# Editing an antibody Fv against an McjB C-terminal domain-containing protein

The target was the microcin J25-processing protein McjB C-terminal domain-containing protein from Thalassospira sp. HJ.

Target sequence: MLEAAFRLVVTWLIITGLPYSRIVPRHGACRSAAEGVERDLSVRLMAEQQLTVQEIRWAIDVAVQHLPINTLCLHQAMVGQRMLRWRKIPSVLFYGLKRDCPVSEFETHAWLVAGQCPVTGYPQAARFDAFASFW

Starting Fv, with heavy (HC) and light (LC) chains each numbered sequentially: VH: DVKLVESGGGLVKLGGSLKLSCAASGFTISSYRMSWVRQTPEKRLELVAVIPLKGSDTYYPDTVKGRFTISRDNAQNTLYLQMSSLKSEDTALYYCARYTYSGGAYMAYWGQGTTLTVSS VL: DVVMTQTPLSLPVSLGDQASISCRSSQSVYESYRLQYFHWYLQKPGQSPKLLIYKASSRASGVPDRFSGSGSGTDFTLKISRVEAEDLGVYFCSQIESYSTTFGGGTKLEIK

Modelled complex:
């Protein structure tokens, strides 16, 4: 919990102070949605890793509820991926567009997956079509 | 246009071997997850082999593991299923399928299928 | 391993009727994740299966709006608001997990 709260604040401060073009590529090479799906499908988590993923998901959820800042789905996904990466657990961050969206109302969403386990950005991810992935 | 055309089916004796082919057009076979799915005489669908993007492991359910091998030839853009030690339960219509991705994966393209009959 | 249970196995209807097909998954590891990998296929007589609904509720290209999919958790439903002759065939649900795809047993939609 405390780690998630700290990382969310740091990430929020970094993103607030940086141009958009520098934020998007920070979490690895930009890859296609197909590459991201295949990356995630190739991952098999051991039981203890699955528990760790659940703990990280819970810690981020709790930190978001108790922090006095508004965090974006991208902030949460980036923090989750960093926490998992530090623990050597593979994850894929997806970025997508809302399905059937009028041109004037483009809506985007970021979500995080680890070995077919949702980490951040769910359940909203189901309404979006991924166009990029980071891992 | 994406097309998948299976061939190589036929009548085979128990314990025999057969190799199925799936010619792909309209896409590069090495860029997509591909699978073989069979349909039994009872019309049930069963996955029998998956080949993901290159560099990843193939997958087989226990019912065929050790007897079936999925492969692809990127130069000929063709998917294969090598089957051996055939059993009567392997009698089915065999489909080749390509996955499509949109935040997940699903089999959007299927061939017409090729029939395998295993006789006693 | 995941088991997909479809009901009913056979669904006789009159043209113009509403039809409803259910599918239940035996495993619920992460409820919201499964929606992304839950799909419906239609196999018309003499044809290969074709994608009908993907991600539980999104219609595939060319699928009429009389088809709708819904569900959450382990329970998923496909509805046809007004059955037409071209809708006859066998409906399969499916779910992907890791390296595998599991299909339901099928529901045959047929004329009374």

The structures and effects on binding below are a prediction model's presumably reasonable guesses, and none was measured.

## 1. HC P52G + LC Y30F + LC Y33W

HC Pro52 grazed target Glu38. LC Tyr30 hydrogen-bonded to target Gln54 and lay against Cys117 and Pro118, while LC Tyr33 hydrogen-bonded to target Asp40 and covered Val113, Gln116 and Pro118.

The modelled interaction was essentially unchanged, and the parent sequence stayed. Both hydroxyl bonds disappeared, but LC Trp33 spread over target Gln116, Cys117 and Pro118, and LC Tyr37 reached Gln116, perhaps offsetting the losses.

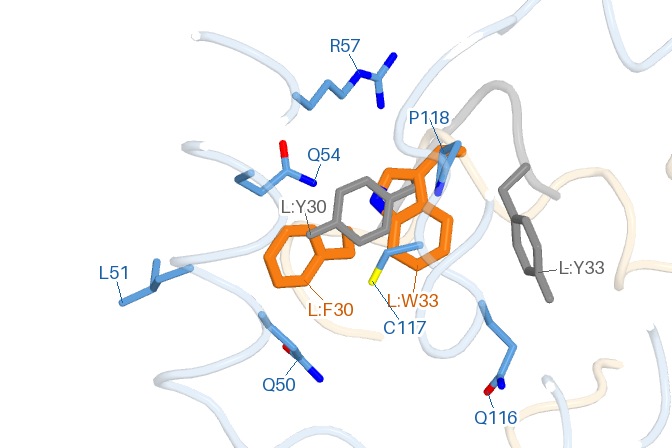
LC Y30F and Y33W, old side chains gray and new ones orange, with target residues including Gln54, Gln116 and Pro118 in blue. In every panel, a dashed line is a polar contact in that particular model; the description keeps to bonds found in a majority of the models.

## 2. LC Y30N + S98P + Y99S

LC Tyr30, in CDR-L1, leaned on target Gln54, Cys117 and Pro118. In CDR-L3, Ser98 made only glancing contacts, while Tyr99 rested on target Arg44 and hydrogen-bonded to the Ser42 backbone.

This mutant was predicted to bind more tightly and became the parent sequence. LC Asn30 and Pro98 both met target Gln116, and LC Ser99 hydrogen-bonded to Arg44. Shedding bulky rings may have let the loops settle around Gln116, though no edit could be credited individually.

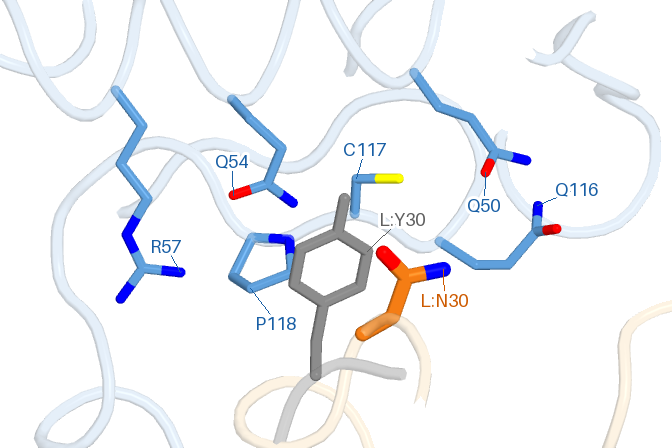
LC Y30N with target Gln54, Gln116, Cys117 and Pro118.

## 3. HC L53K

HC Leu53, in CDR-H2, sat against Glu38 on a target helix. The calculation disfavored lysine, and the edit was dropped.

Despite its complementary charge, HC Lys53 formed no salt bridge, hydrogen-bonding to Glu38 only through its backbone. The Fv shifted and LC Ser99 lost its bond to target Arg44, which may have outweighed the contacts gained elsewhere.

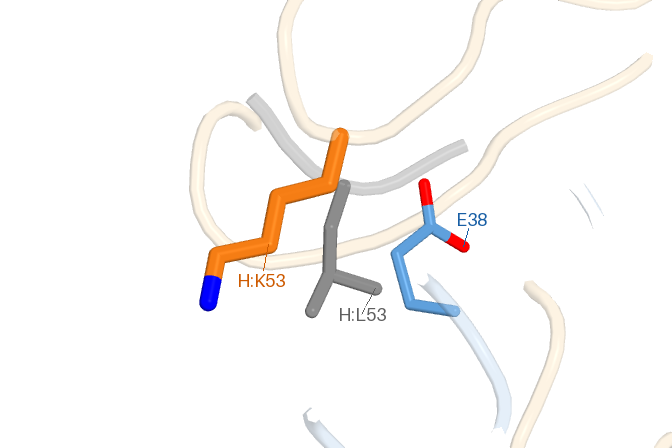
HC L53K beside target Glu38.

## 4. HC S56M + LC Y54V

HC Ser56 brushed target Ser42, and the framework residue LC Tyr54 lay against target Arg99. The modelled interaction got weaker, so neither edit was kept.

HC Met56 remained peripheral, and LC Val54 had no lasting contact. An aromatic ring offers arginine a broad surface that valine cannot, a plausible cause, although the methionine may have contributed.

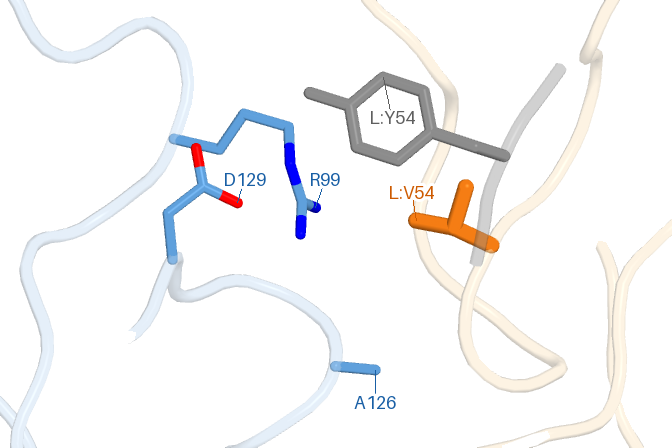
LC Y54V with target Arg99, Ala126 and Asp129.

## 5. LC S32Y

LC Ser32, in CDR-L1, skimmed target Arg57, Pro118 and Tyr122. By the model, the mutant was about as likely to bind as the parent sequence, which was retained.

LC Tyr32 lay against target Tyr122 and Pro123, and LC Asn30 reached Pro118. Extra contact here was apparently not enough to help.

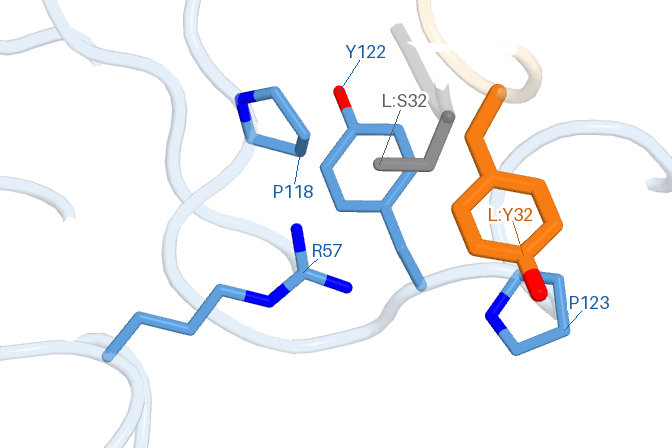
LC S32Y with target Arg57, Pro118, Tyr122 and Pro123.

## 6. LC V29L + P98K

LC Val29 had a faint contact with target Gln50, and LC Pro98 rested on Gln116. The calculation favored this pair, and both entered the parent sequence.

LC Leu29 had no consistent partner, while LC Lys98 lay along target Arg44, presumably using its aliphatic stem, since the charges repel. LC Asn30 gained contact with target Pro118, and LC Ser32 with Tyr122 and Pro123. The benefit may therefore have come from a better-seated CDR-L1, through either edit or both.

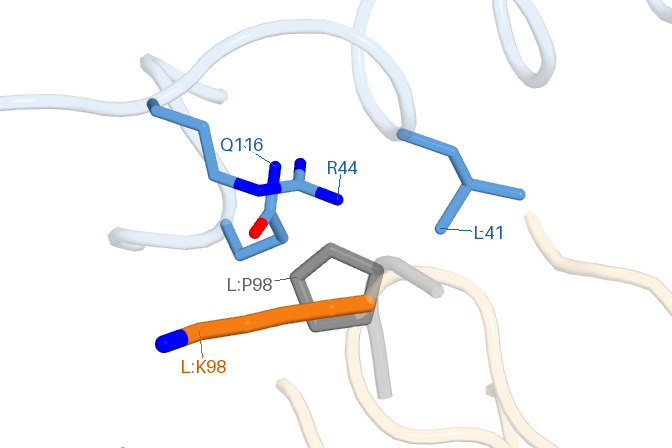
LC P98K with target Leu41, Arg44 and Gln116.

## 7. LC S99W

LC Ser99 hydrogen-bonded to Arg44 in a target loop. Tryptophan left predicted binding about level and was not adopted.

The indole lay against Arg44 and hydrogen-bonded to the backbone of target Leu41. This looked like an even trade at a position with room for small or large side chains.

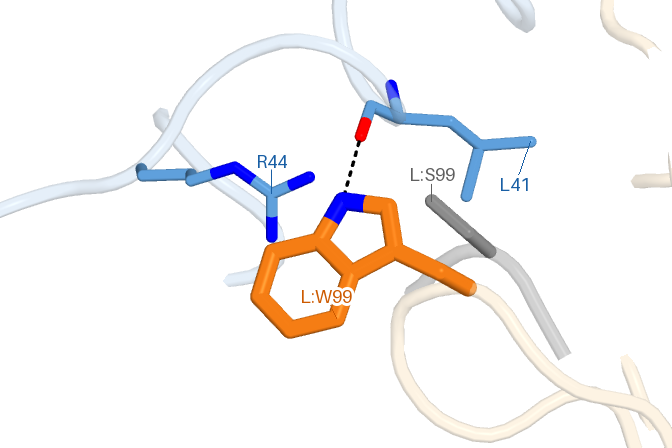
LC S99W with target Leu41 and Arg44.

## 8. LC Y33F

LC Tyr33 covered target Val113, Gln116 and Pro118, and this edit removed only its hydroxyl. The mutant was predicted to bind far more weakly and was discarded.

LC Phe33 kept Gln116 and Pro118 but lost Val113. Nearby, LC Ser32 and Gln36 let go of target Pro123 and Ala126, respectively. The loop may have loosened, but these modest changes did not explain so large a penalty.

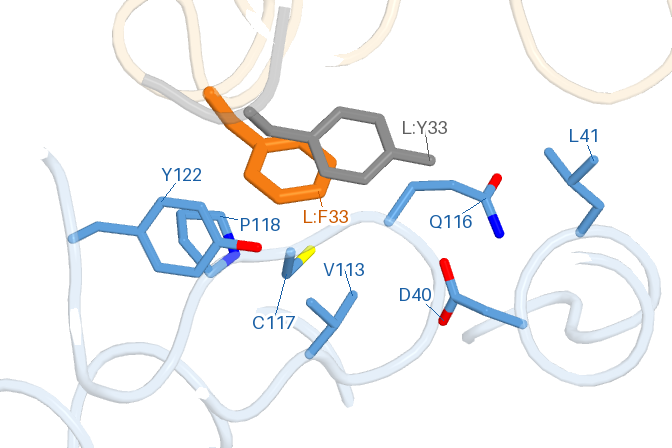
LC Y33F with target Val113, Gln116, Pro118 and Tyr122.

## 9. HC R33I + LC Y37F

HC Arg33, in CDR-H1, formed a salt bridge with target Glu38, and LC Tyr37 rested on Val37 and Leu41 in the same helical region. By the model, this mutant was far less likely to bind, and the parent sequence stood.

The Fv could not be placed reliably, leaving no new contacts to interpret. Removing the glutamate's charged partner was a likely cause, but its effect was inseparable from that of losing the tyrosine hydroxyl.

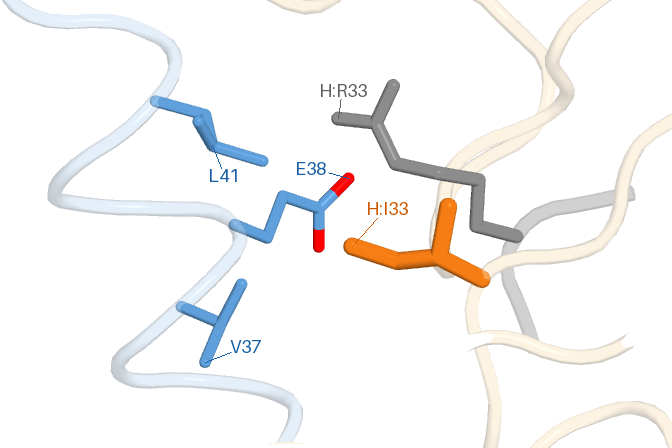
HC R33I with target Val37, Glu38 and Leu41.

## 10. LC Y37E

Here LC Tyr37, lying on target Val37 and Leu41, was changed alone. The edit was expected to hurt and was rejected.

LC Glu37 found no stable contact, and LC Tyr33 slipped off target Val113. A carboxylate was probably a poor substitute for a ring against this hydrophobic patch.

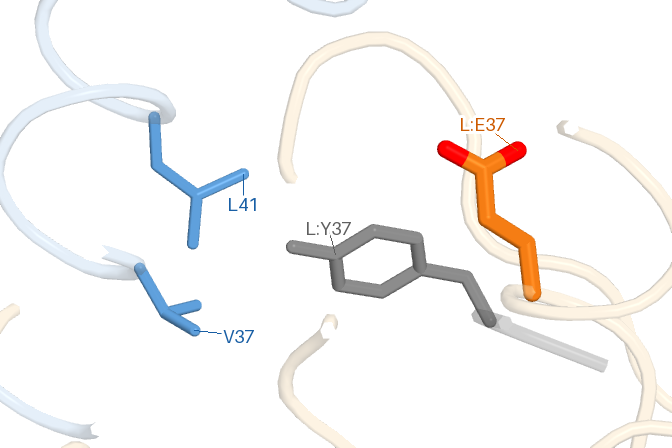
LC Y37E with target Val37 and Leu41.

## 11. LC Y33V

LC Tyr33 still spanned target Val113, Gln116 and Pro118. With valine, the modelled interaction got stronger, and this mutant became the parent sequence.

LC Val33 kept Gln116 and Pro118 and exchanged Val113 for target Tyr122. LC Leu29 now touched Gln116, and the backbones of LC Ile96 and HC Leu53 hydrogen-bonded to target Gln116 and Glu38, respectively. The compact, branched side chain may have allowed a closer fit. Because phenylalanine had also lost Val113, that contact alone could not account for either result.

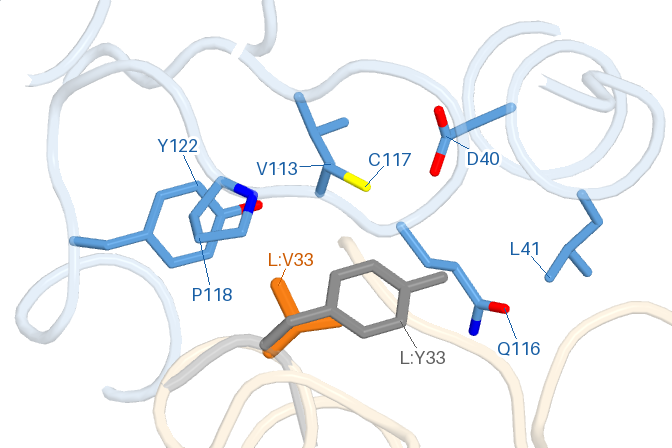
LC Y33V with target Val113, Gln116, Pro118 and Tyr122.

## 12. HC T100N + LC I96V + LC E97Q

HC Thr100, in CDR-H3, had no persistent target contact. LC Ile96 bonded to target Gln116 through its backbone, and LC Glu97 grazed the same residue. The calculation was indifferent, so the parent sequence stayed.

The replacements behaved like the originals, though HC Leu53 lost its bond to target Glu38. LC Val96 probably kept its own bond because a conservative side-chain swap need not move the backbone.

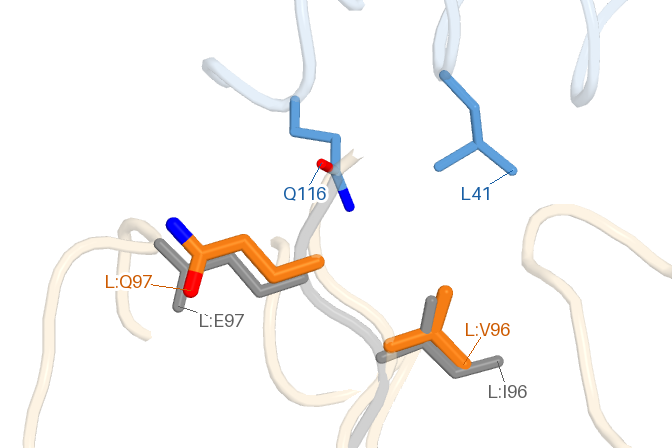
LC I96V and E97Q with target Leu41 and Gln116.

## 13. LC Y37S + S58Q

LC Tyr37 now lay against target Leu41 and Gln116, while LC Ser58, in CDR-L2, just reached Arg99. The calculation strongly disfavored the pair, and it was dropped.

LC Gln58 made fuller contact with Arg99, but LC Ser37 was disengaged, and LC Leu29, LC Leu35 and HC Leu53 all lost interactions. Serine was probably too short to replace the ring, although the edits were not separated.

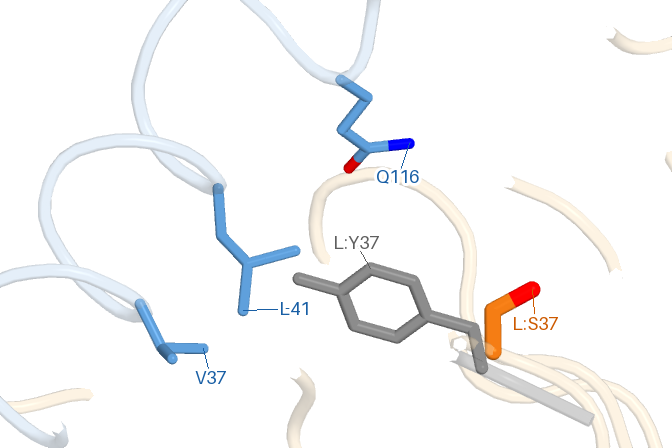
LC Y37S with target Val37, Leu41 and Gln116.

## 14. HC S102T + LC Q36Y + LC Y37L

HC Ser102 touched target Asp129 and shared a backbone hydrogen bond with Ala130 in a strand. LC Gln36 hydrogen-bonded to target Tyr122 and touched Ala126, while LC Tyr37 contacted Leu41 and Gln116.

The mutant was predicted to bind much more weakly and was set aside. The Fv moved, HC Thr102 disengaged, LC Tyr36 merely brushed target Asp40, and LC Leu37 kept only Gln116. Disturbing several anchors together probably cost too much, with each edit's share unknown.

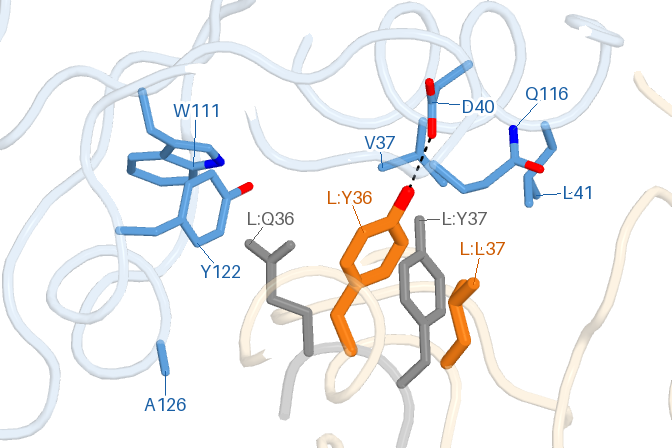
LC Q36Y and Y37L with target Asp40, Leu41, Gln116, Tyr122 and Ala126.

## 15. HC P52R + G104I

HC Pro52 and Gly104 sat at the fringes of target Glu38 and Val37, respectively. These edits were expected to hurt badly and were not kept.

No dependable binding geometry emerged, so contacts offered no explanation. Larger side chains might have crowded the target helix, or replacing proline and glycine might have reshaped the loops.

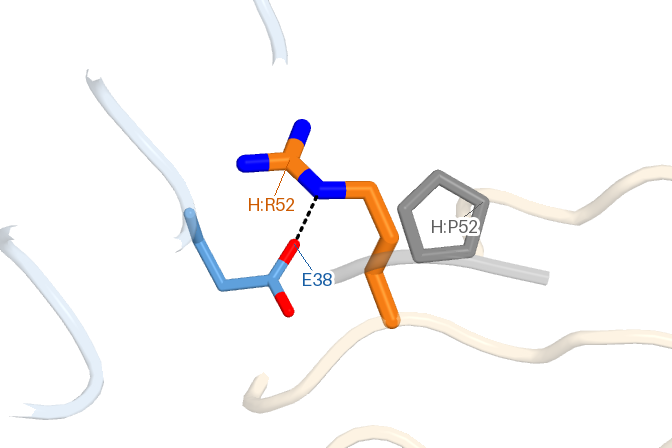
HC P52R beside target Glu38.

## 16. HC R33N + LC L29S

HC Arg33 paired with target Glu38 and touched Leu41, while LC Leu29 leaned on Gln116. The modelled interaction became far weaker, and the parent sequence was retained.

Again, the Fv's placement was too uncertain to read. Short, neutral asparagine cannot form the salt bridge, which fit the result with isoleucine, although both mutants also carried an LC edit.

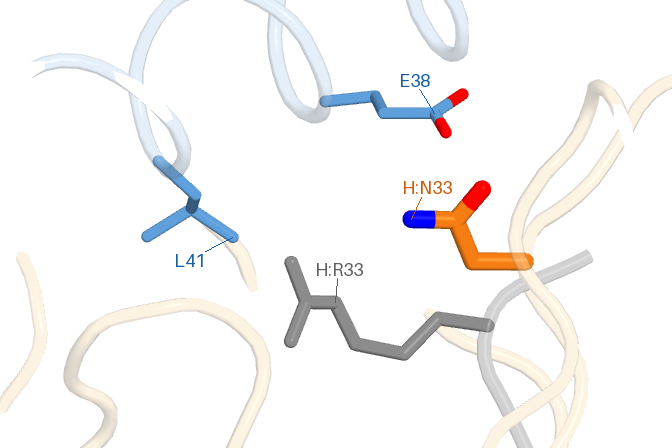
HC R33N with target Glu38 and Leu41.

## The resulting design

The best design was mutant 11, carrying LC V29L + Y30N + Y33V + S98K + Y99S relative to the start, with HC unchanged. It was predicted to bind far more tightly than the starting Fv, with moderate confidence in the modelled interface.

Final sequence: VH: DVKLVESGGGLVKLGGSLKLSCAASGFTISSYRMSWVRQTPEKRLELVAVIPLKGSDTYYPDTVKGRFTISRDNAQNTLYLQMSSLKSEDTALYYCARYTYSGGAYMAYWGQGTTLTVSS VL: DVVMTQTPLSLPVSLGDQASISCRSSQSLNESVRLQYFHWYLQKPGQSPKLLIYKASSRASGVPDRFSGSGSGTDFTLKISRVEAEDLGVYFCSQIEKSSTTFGGGTKLEIK

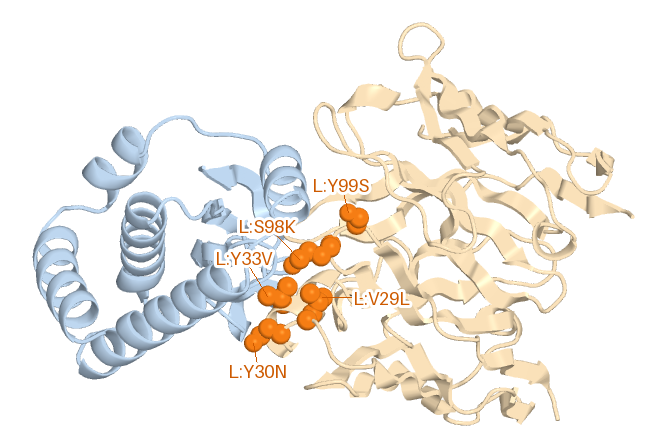
The final complex, with the target pale blue, the binder pale orange and side chains that differ from the start as orange spheres.

## What this target wants from a binder

At the target helix, the predictions favored a positive HC Arg33 opposite Glu38, supported by HC Leu53 and by HC Tyr101, which hydrogen-bonded to Glu38 but was never varied. They also favored the ring of LC Tyr37 against target Leu41 and Gln116. Every mutant replacing HC Arg33 or LC Tyr37 was disfavored, though only LC Y37E was isolated.

Around target Gln116, Pro118 and Tyr122, the clearest preference was for compact, hydrophobic LC Val33. LC Leu29 and Asn30 shared that surface, and LC Lys98 and Ser99 met target Arg44, but these arrived in combinations. Polar contacts completed the interface: LC Gln36 with target Tyr122, LC Lys55 with Asp129, and the HC Ser102 backbone with Ala130.

The predictions argued against phenylalanine at LC 33, an acid at LC 37 and lysine at HC 53, and more tentatively against shrinking LC Tyr54 or enlarging HC Pro52 and Gly104 together. Added aromatic bulk at LC 32 or 99 brought no gain. Overall, they favored keeping the helix anchors and refining the fit of the light-chain loops.